# Side-chain recognition between a nanobody and a RelE/ParE family toxin

Target, a type II toxin-antitoxin system RelE/ParE family toxin from Bacteroidota: MRNYYFSRKALSDISKIYEYTYLQWSESQADKYYKLLINYCILISKNPHLGKKYDKIIPGLLGYHTKHHIIFYNIINENKIEIIRILGREMDLKNRLKKDNL

Starting nanobody (VHH), numbered sequentially along the chain: QVQLVESGGGLVQAGGSLRLSCAASESTFGIFYMGWFRQAPGPEREFVATINLDSGFTYYRNSVKGRFTISRDNAKNTVYLQMNNMKPEDTAVYYCAASHFPIGRNPDRVKYWGQGTQVTVSS

The two are predicted to dock like this:
């Protein structure tokens, strides 16, 4: 069984996504989208090589593309991944990943 | 891990006020949400209020809006619930709750619970 955990910045990302969805739509929609993102994280933890490689930005970084967001993660070992960021597809990914990663 | 300690419970007359505090035993590293649930006689803990410790965004049960206010003091790792114009139906054990993730109204999303503090509203 594979495990995942969130970096502090990824926790902040999902918190902001939840609050944005809550304000723009509803609590029900925020709950649904939150669950969807968590299900993607579970999927990634079971199949870590599904993501696209982002080695040119950060060595070893992978990104799983969804409709609205990219879930960035590292493979820690065969049973564990770390969710690094969850960023909107239209964001300046290079600057957001490099500036915020440390 | 994180221990939550509630205080401020007790007996209050209807129409009165009471302020609950919840202090975390250590830094709230990675915890973005804290709040309050309550349990009257019955099987489930009922949502009262939560606050995002980073943004200050607040969520309230409809029946307490305008009467209860949740607030935070991040320097003290403490959240407060100011309960005004209290009613007999507010009588319950109040539990502090904390999570890394958005709790919403769902107690199953709570990672850490306090031991609870009794609040009793008399006529």
């Amino acid at each position: 069984m594979r495990n995942y955990y969130f970096s502090r910045k990824a926790l902040s990302d999902i918190s902001k996504i939840y609050e944005y969805t809550y304000l723009q739509w509803s609590e029900s929609q925020a709950d649904k989208y939150y669950k969807l993102l968590i299900n993607y994280c579970i999927l990634i933890s079971k199949n870590p090589h599904l993501g696209k490689k982002y080695d040119k930005i950060i060595p070893g970084l992978l990104g799983y593309h969804t409709k609205h967001h990219i879930i960035f993660y590292n493979i820690i070992n065969e049973n564990k991944i770390e969710i690094i960021r969850i960023l909107g597809r239209e964001m300046d990914l290079k600057n957001r990943l490099k500036k915020d990663n440390l | 891990q994180v221990q939550l300690v509630e205080s401020g419970g007790g007996l209050v007359q209807a129409g009165g006020s009471l302020r609950l505090s919840c202090a975390a035993s250590e830094s709230t590293f990675g915890i973005f949400y804290m709040g309050w649930f309550r349990q009257a006689p019955g099987p489930e803990r009922e949502f009262v209020a939560t606050i995002n410790l980073d943004s200050g965004f607040t969520y309230y049960r409809n029946s307490v809006k305008g009467r209860f206010t949740i607030s935070r003091d991040n320097a003290k790792n403490t959240v407060y619930l100011q309960m005004n114009n209290m009613k007999p139906e507010d009588t319950a054990v109040y539990y502090c709750a904390a999570s890394h993730f958005p709790i919403g109204r769902n107690p199953d999303r709570v990672k850490y619970w306090g031991q609870g503090t009794q609040v009793t509203v008399s006529s």

The site was a largely helical surface of the toxin, running from R8 to Y34 and adjoined by F6 on a strand and S7 in a loop. It offered hydrophobic and aromatic side chains (L11, I14, Y18, Y22, L23, Y34) interspersed with serines and the acidic E19, E27 and D31. In the starting design, the nanobody's CDR1 lay along toxin R8 to S15, its CDR2 covered S15 to L23, and its CDR3 reached from F6 and L11 across to Y34, E27 and D31.

All structures and binding outcomes described here were computed by a predictive model, not measured. Each candidate was made from the baseline, the best design up to that point, and compared with it. Substitutions always refer to the nanobody.

## R109→M

With R109→M in CDR3, predicted affinity decreased sharply. The arginine had formed a salt bridge with toxin D31 and rested against Y34, although it also lay near the like-charged K35. Methionine removed both the attraction and the repulsion, and the model could not place this candidate reliably. The salt bridge may have been an important anchor in the starting arrangement.

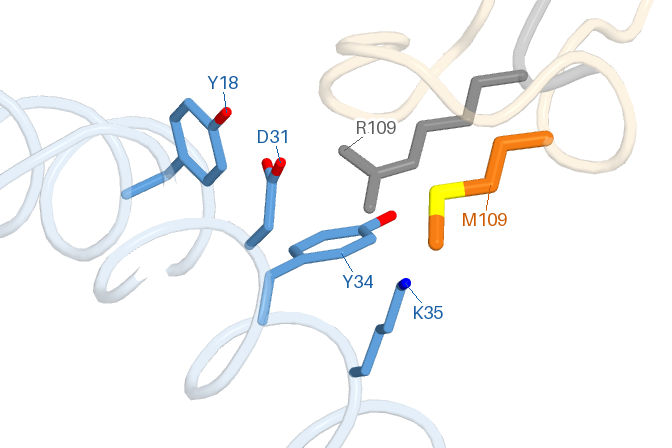
R109→M beside toxin Y18, D31, Y34 and K35, with the old side chain in gray, the new one in orange and toxin residues in blue. Here and below, any dashes link polar atoms that lie close in one sampled model; the text follows the consensus of the predictions, so the two can differ.

## G30→A and R109→M

Pairing G30→A in CDR1 with R109→M also gave a candidate that underperformed badly in silico. G30 had only grazed toxin R8 and L11, and no dependable complex emerged to show what an added methyl group did there. Since R109→M alone had fared similarly, the alanine offered no evident rescue. The starting design remained the baseline.

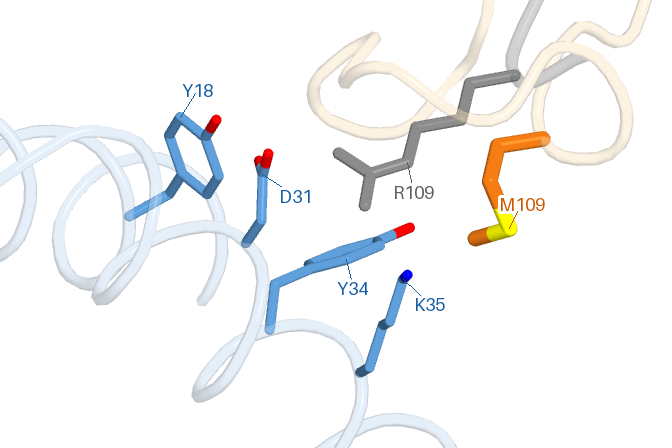
The R109→M substitution with toxin Y18, D31, Y34 and K35.

## P102→L and R109→M

The combination of P102→L and R109→M, both in CDR3, outperformed the baseline in silico. Proline had touched toxin Y18 and Y34. In a shifted pose, leucine lay against Y18, E19, Y22 and L23, while M109 gave up the D31 salt bridge and settled against Y18 and Y34. Two flexible, nonpolar side chains thus shared the toxin's tyrosine-rich surface.

The shift reached other positions. Nanobody F32 gained contact with toxin S15, Y33 gained contact with E19, and the H100 backbone formed a hydrogen bond to S15. Hydrogen bonds from nanobody Y33 and N52 to S15, and from S55 to E19, were lost.

Because R109→M alone had been so costly, leucine probably enabled an arrangement in which methionine fitted. P102→L was never tested alone, so the methionine's own contribution was unknown. Both substitutions entered the baseline.

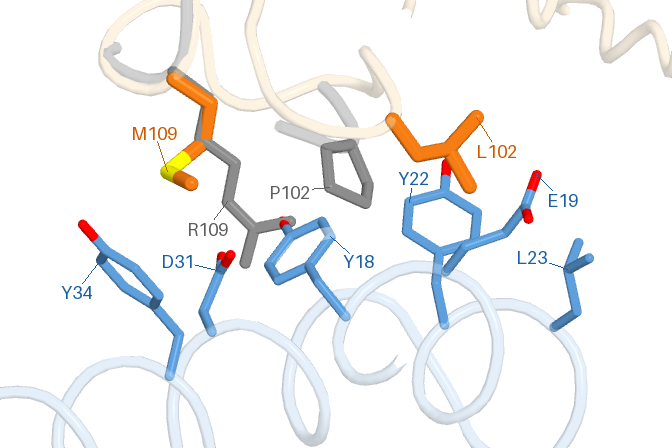
P102→L and R109→M with toxin Y18, E19, Y22, L23, D31 and Y34, the previous binder superimposed on the candidate's pose.

## F101→L

The candidate carrying F101→L in CDR3 was expected to be a much weaker binder. The phenyl ring had spanned toxin I14, S15, Y18 and Y34. Leucine is hydrophobic too, but smaller and not flat, and it yielded no credible binding geometry. This particular baseline may have depended on the ring's broad coverage.

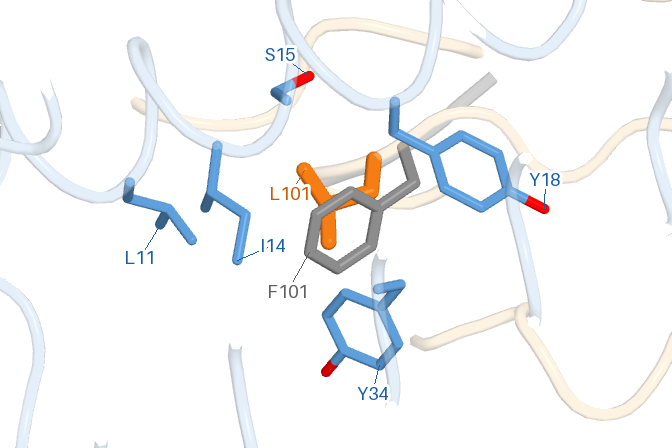
F101→L superimposed on the baseline pose, with toxin L11, I14, S15, Y18 and Y34.

## L102→F and R105→Q

Predicted affinity fell steeply when L102→F and R105→Q were introduced together in CDR3. L102 had fitted against toxin Y18, E19, Y22 and L23, while R105 had held E27 through a salt bridge and a backbone hydrogen bond. The candidate's position on the toxin was uncertain. A bulkier ring at 102, the altered side chain at 105, or both could have been responsible.

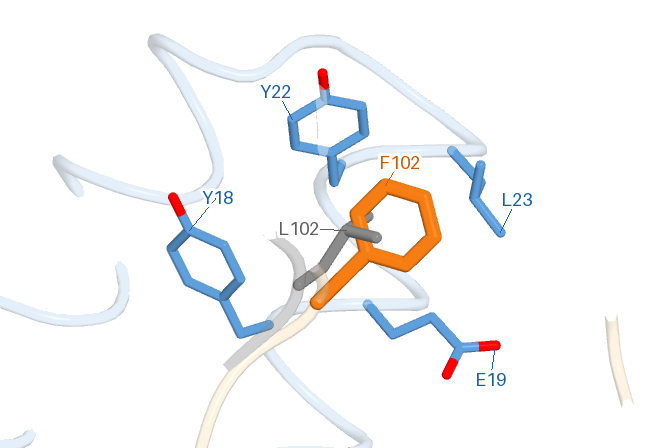
The L102→F substitution among toxin Y18, E19, Y22 and L23.

## L102→D

L102→D underperformed by a wide margin in silico, and no trustworthy complex was obtained. In the baseline pose, aspartate would have put a carboxylate on a mostly hydrophobic patch, next to toxin E19. Lost nonpolar contact, the cost of stripping water from a charge, and repulsion were all plausible causes.

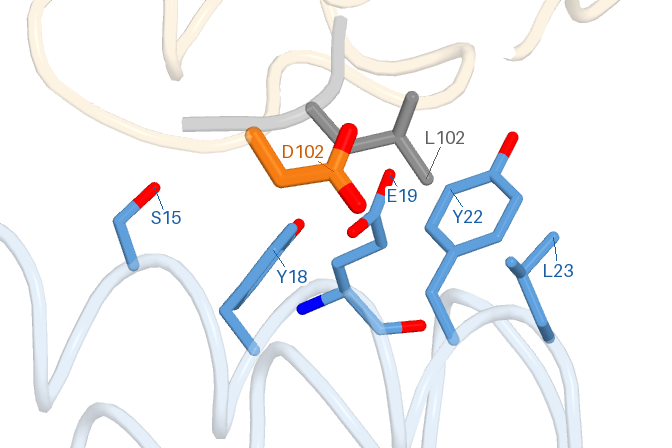
L102→D superimposed on the baseline pose, with toxin S15, Y18, E19, Y22 and L23.

## Y33→D

In CDR1, Y33→D produced a large decrease in predicted affinity. The tyrosine had leaned against toxin E19 and hydrogen-bonded to it. The model found no convincing placement for the aspartate candidate, whose short, negative side chain would ordinarily repel a glutamate and could not donate a hydrogen bond to it.

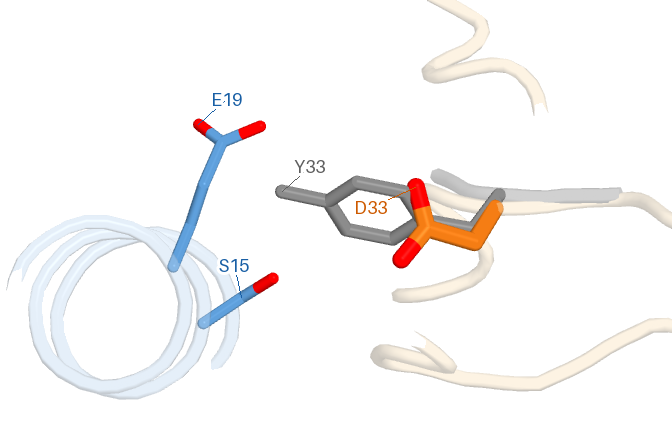
Y33→D superimposed on the baseline pose, near toxin S15 and E19.

## Y33→K

With the opposite charge, Y33→K, the nanobody was again expected to be a far weaker binder. Lysine could in principle have paired with toxin E19, but no well-defined complex formed in the model. Complementary charge was therefore insufficient, which suggested that the tyrosine's rigid shape and precisely placed hydroxyl mattered.

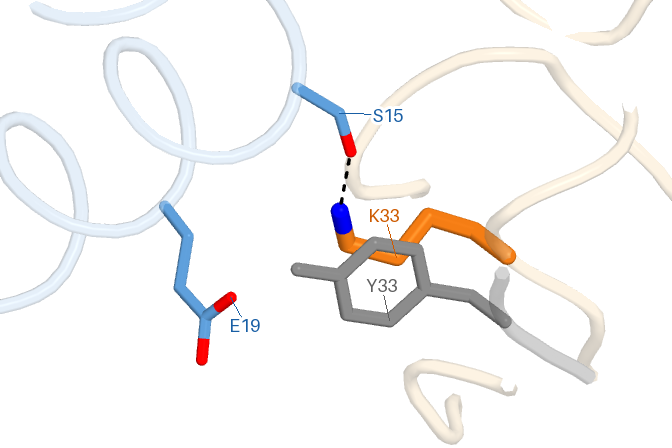
Y33→K alongside toxin S15 and E19.

## G30→F

The G30→F candidate underperformed the baseline in silico. Where glycine had merely brushed toxin L11, phenylalanine lay against both R8 and L11, and the backbone of nanobody F29 gained a hydrogen bond to R8. These added contacts did not explain the decline. Glycine might have allowed a CDR1 conformation that a large residue strained.

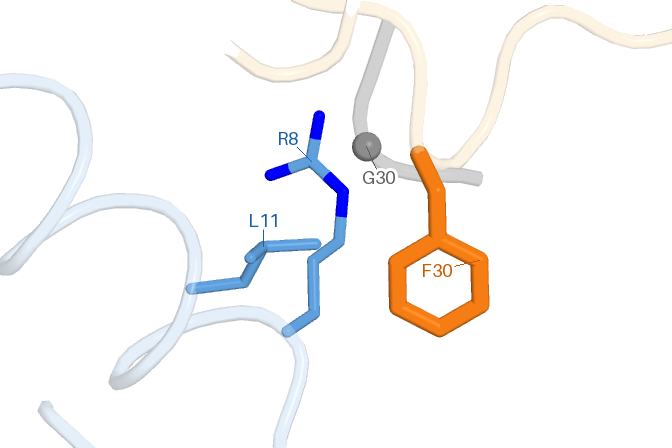
G30→F next to toxin R8 and L11.

## F32→V and F101→Y

Together, F32→V in CDR1 and F101→Y in CDR3 greatly decreased predicted affinity. F32 had covered toxin L11, S12 and S15, and F101 had covered I14, S15, Y18 and Y34. Valine shortened the reach of one position, while tyrosine added a polar hydroxyl to a largely nonpolar contact at the other. The binding mode was unresolved, and the two effects could not be separated.

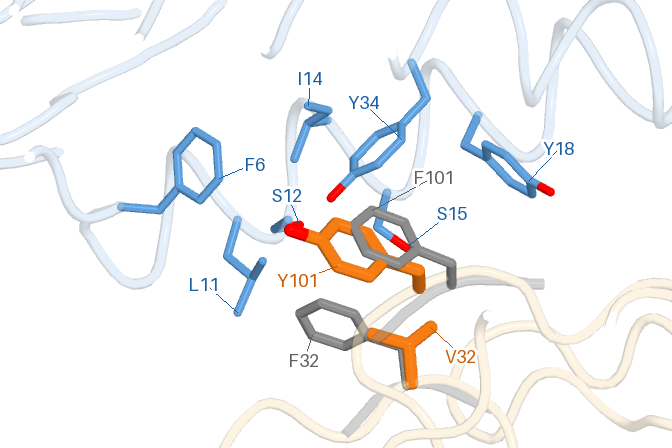
F101→Y and F32→V superimposed on the baseline pose, with toxin F6, L11, S12, I14, S15, Y18 and Y34.

## Y33→A

Y33→A underperformed severely in silico, leaving the complex poorly defined. Alanine removed the ring and hydroxyl that had engaged toxin E19 without introducing a charge. With acidic, basic and small neutral replacements all unfavorable, the simplest inference was that the loss of tyrosine itself was the main cost.

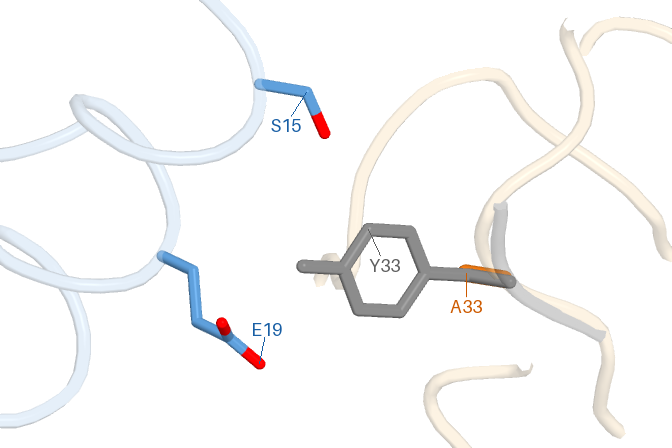
Y33→A superimposed on the baseline pose, near toxin S15 and E19.

## L102→V

The L102→V candidate was expected to be a considerably weaker binder and could not be positioned with confidence. Valine kept the hydrophobic character but was one carbon shorter and branched closer to the backbone. It probably could not reproduce leucine's reach across toxin Y18, E19, Y22 and L23, implying that shape mattered here as well as polarity.

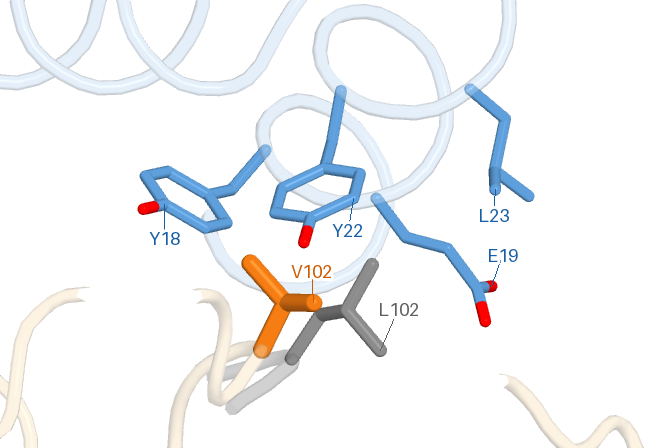
L102→V superimposed on the baseline pose, with toxin S15, Y18, E19, Y22 and L23 forming the surrounding site.

## F32→L

Predicted affinity dropped markedly with F32→L alone. The phenyl ring had rested on toxin L11, S12 and S15, and the model gave no reliable arrangement for the leucine candidate. Small serines leave a shallow helical surface that a flat ring may cover better than a branched chain. This result also made F32→V a plausible contributor to the earlier double substitution's decline.

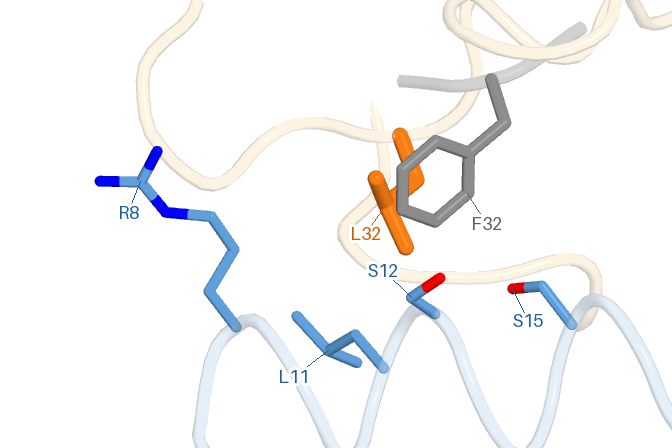
F32→L with toxin R8, L11, S12 and S15.

## R105→N

R105→N in CDR3 increased predicted affinity. The backbone hydrogen bond to toxin E27 persisted, and a side-chain hydrogen bond to the same glutamate replaced the salt bridge. Exposed salt bridges often contribute little because water competes for both partners, and a short amide may have held E27 with less loss of flexibility than a long arginine. A positive charge was evidently dispensable here, and N105 joined the baseline.

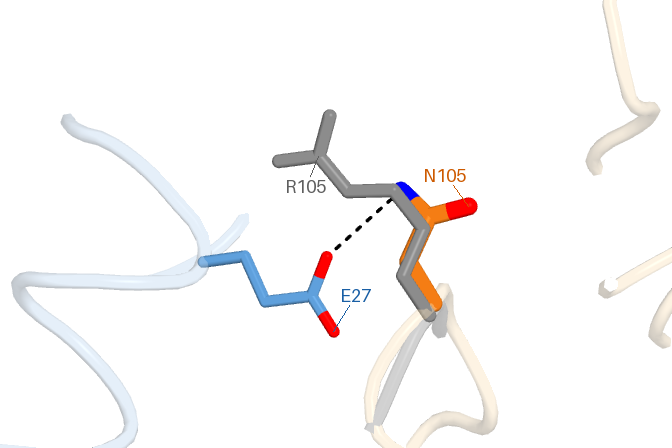
R105→N beside toxin E27.

## F101→L with N105 present

On the new baseline, F101→L left predicted affinity essentially unchanged. Leucine retained contact with toxin Y18 and Y34 but no longer reached I14 or S15. Nanobody H100 gained a hydrogen bond to toxin Y34 and M109 gained contact with D31, while nanobody N52 lost its hydrogen bond to E19.

The same substitution had been very costly with R105 present. N105 may have secured CDR3 enough for neighboring contacts to compensate, illustrating how tolerance at one position can depend on another. With no advantage from leucine, the baseline kept F101.

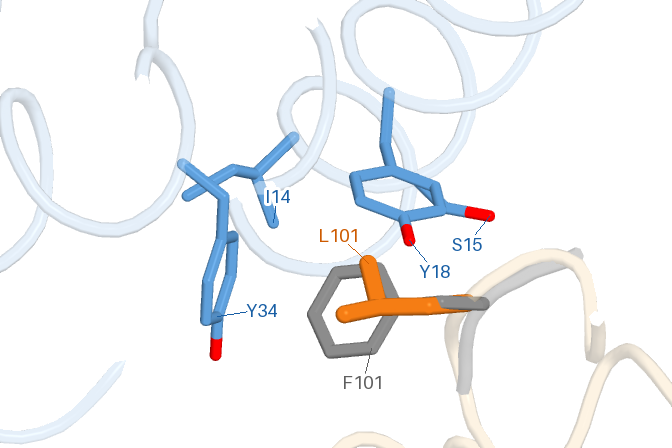
F101→L among toxin I14, S15, Y18 and Y34.

## F29→W

With F29→W in CDR1, the candidate was expected to be a stronger binder. Phenylalanine had contacted toxin R8, and the larger indole kept that contact while extending to L11. Tryptophan suits both the long side chain of arginine and the nonpolar surface of leucine, so the wider coverage was a likely source of the gain. G30→F had reached the same toxin residues without benefit, suggesting that the ring's point of attachment mattered. W29 was carried forward.

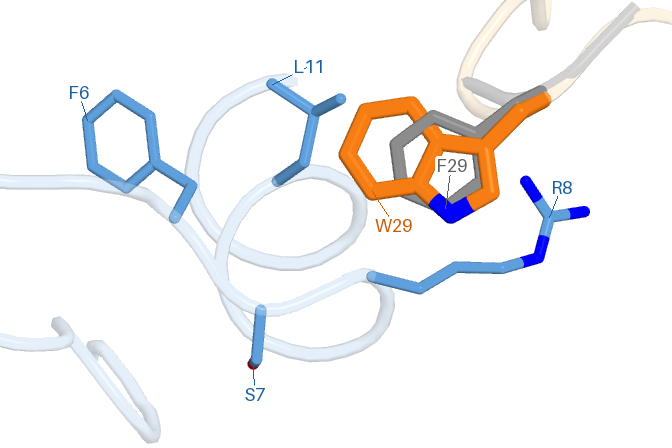
F29→W with toxin F6, S7, R8 and L11.

## G104→P

G104→P in CDR3 strongly underperformed in silico. Glycine had made only glancing contact with toxin Y22 and E27, and the proline candidate lacked a dependable placement. So little direct contact could hardly account for the loss. Proline restricts the backbone and removes its amide hydrogen, which may have distorted the loop between L102 and N105. The baseline retained glycine.

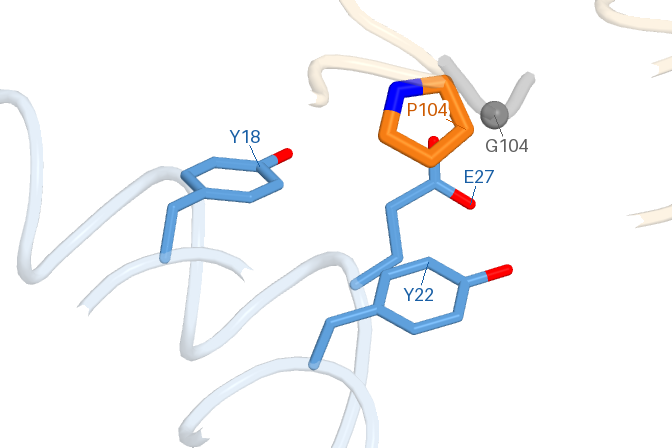
G104→P near toxin Y18, Y22 and E27.

## The resulting design

The best design overall carried F29→W, P102→L, R105→N and R109→M: QVQLVESGGGLVQAGGSLRLSCAASESTWGIFYMGWFRQAPGPEREFVATINLDSGFTYYRNSVKGRFTISRDNAKNTVYLQMNNMKPEDTAVYYCAASHFLIGNNPDMVKYWGQGTQVTVSS

Its predicted affinity was far higher than that of the starting nanobody, although confidence in the modelled interface was only moderate. Alongside the contacts at the substituted positions, nanobody Y59 hydrogen-bonded to toxin E19 and touched L23, and nanobody N106 formed a backbone hydrogen bond to E27 and a further hydrogen bond to D31.

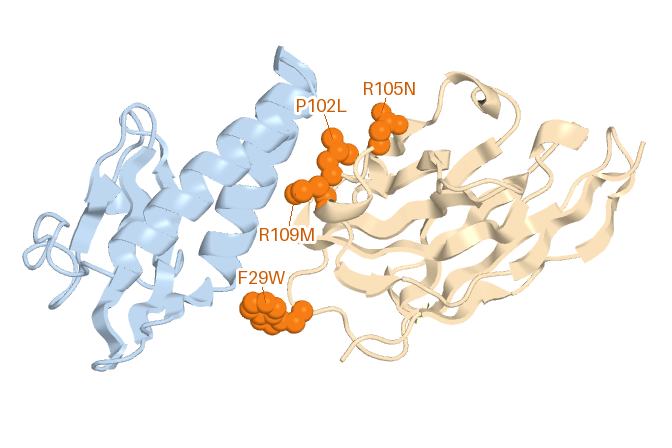
The whole final complex, with the toxin in pale blue, the nanobody in pale orange and side chains that differ from the start as orange spheres.

## What the toxin surface favored

The predictions favored closely fitted hydrophobic coverage of the toxin's helical face. Around toxin R8, L11, S12 and S15, this meant broad aromatic side chains, with tryptophan at nanobody position 29 and phenylalanine at 32. Across toxin Y18, Y22 and Y34, it meant leucine at 102, accompanied by methionine at 109. Phenylalanine was the safer choice at 101, since leucine matched it only once N105 was present.

At the acidic residues, the favored design used neutral hydrogen-bonding groups: nanobody Y33 and Y59 for toxin E19, and N105 and N106 for E27 and D31. Of these, only positions 33 and 105 were varied.

The predictions argued against replacing Y33 with a small or charged residue, shrinking F32, placing valine or aspartate at 102, and introducing M109 without L102. They also favored keeping glycine over phenylalanine at 30 and over proline at 104, even though those glycines made little contact with the toxin.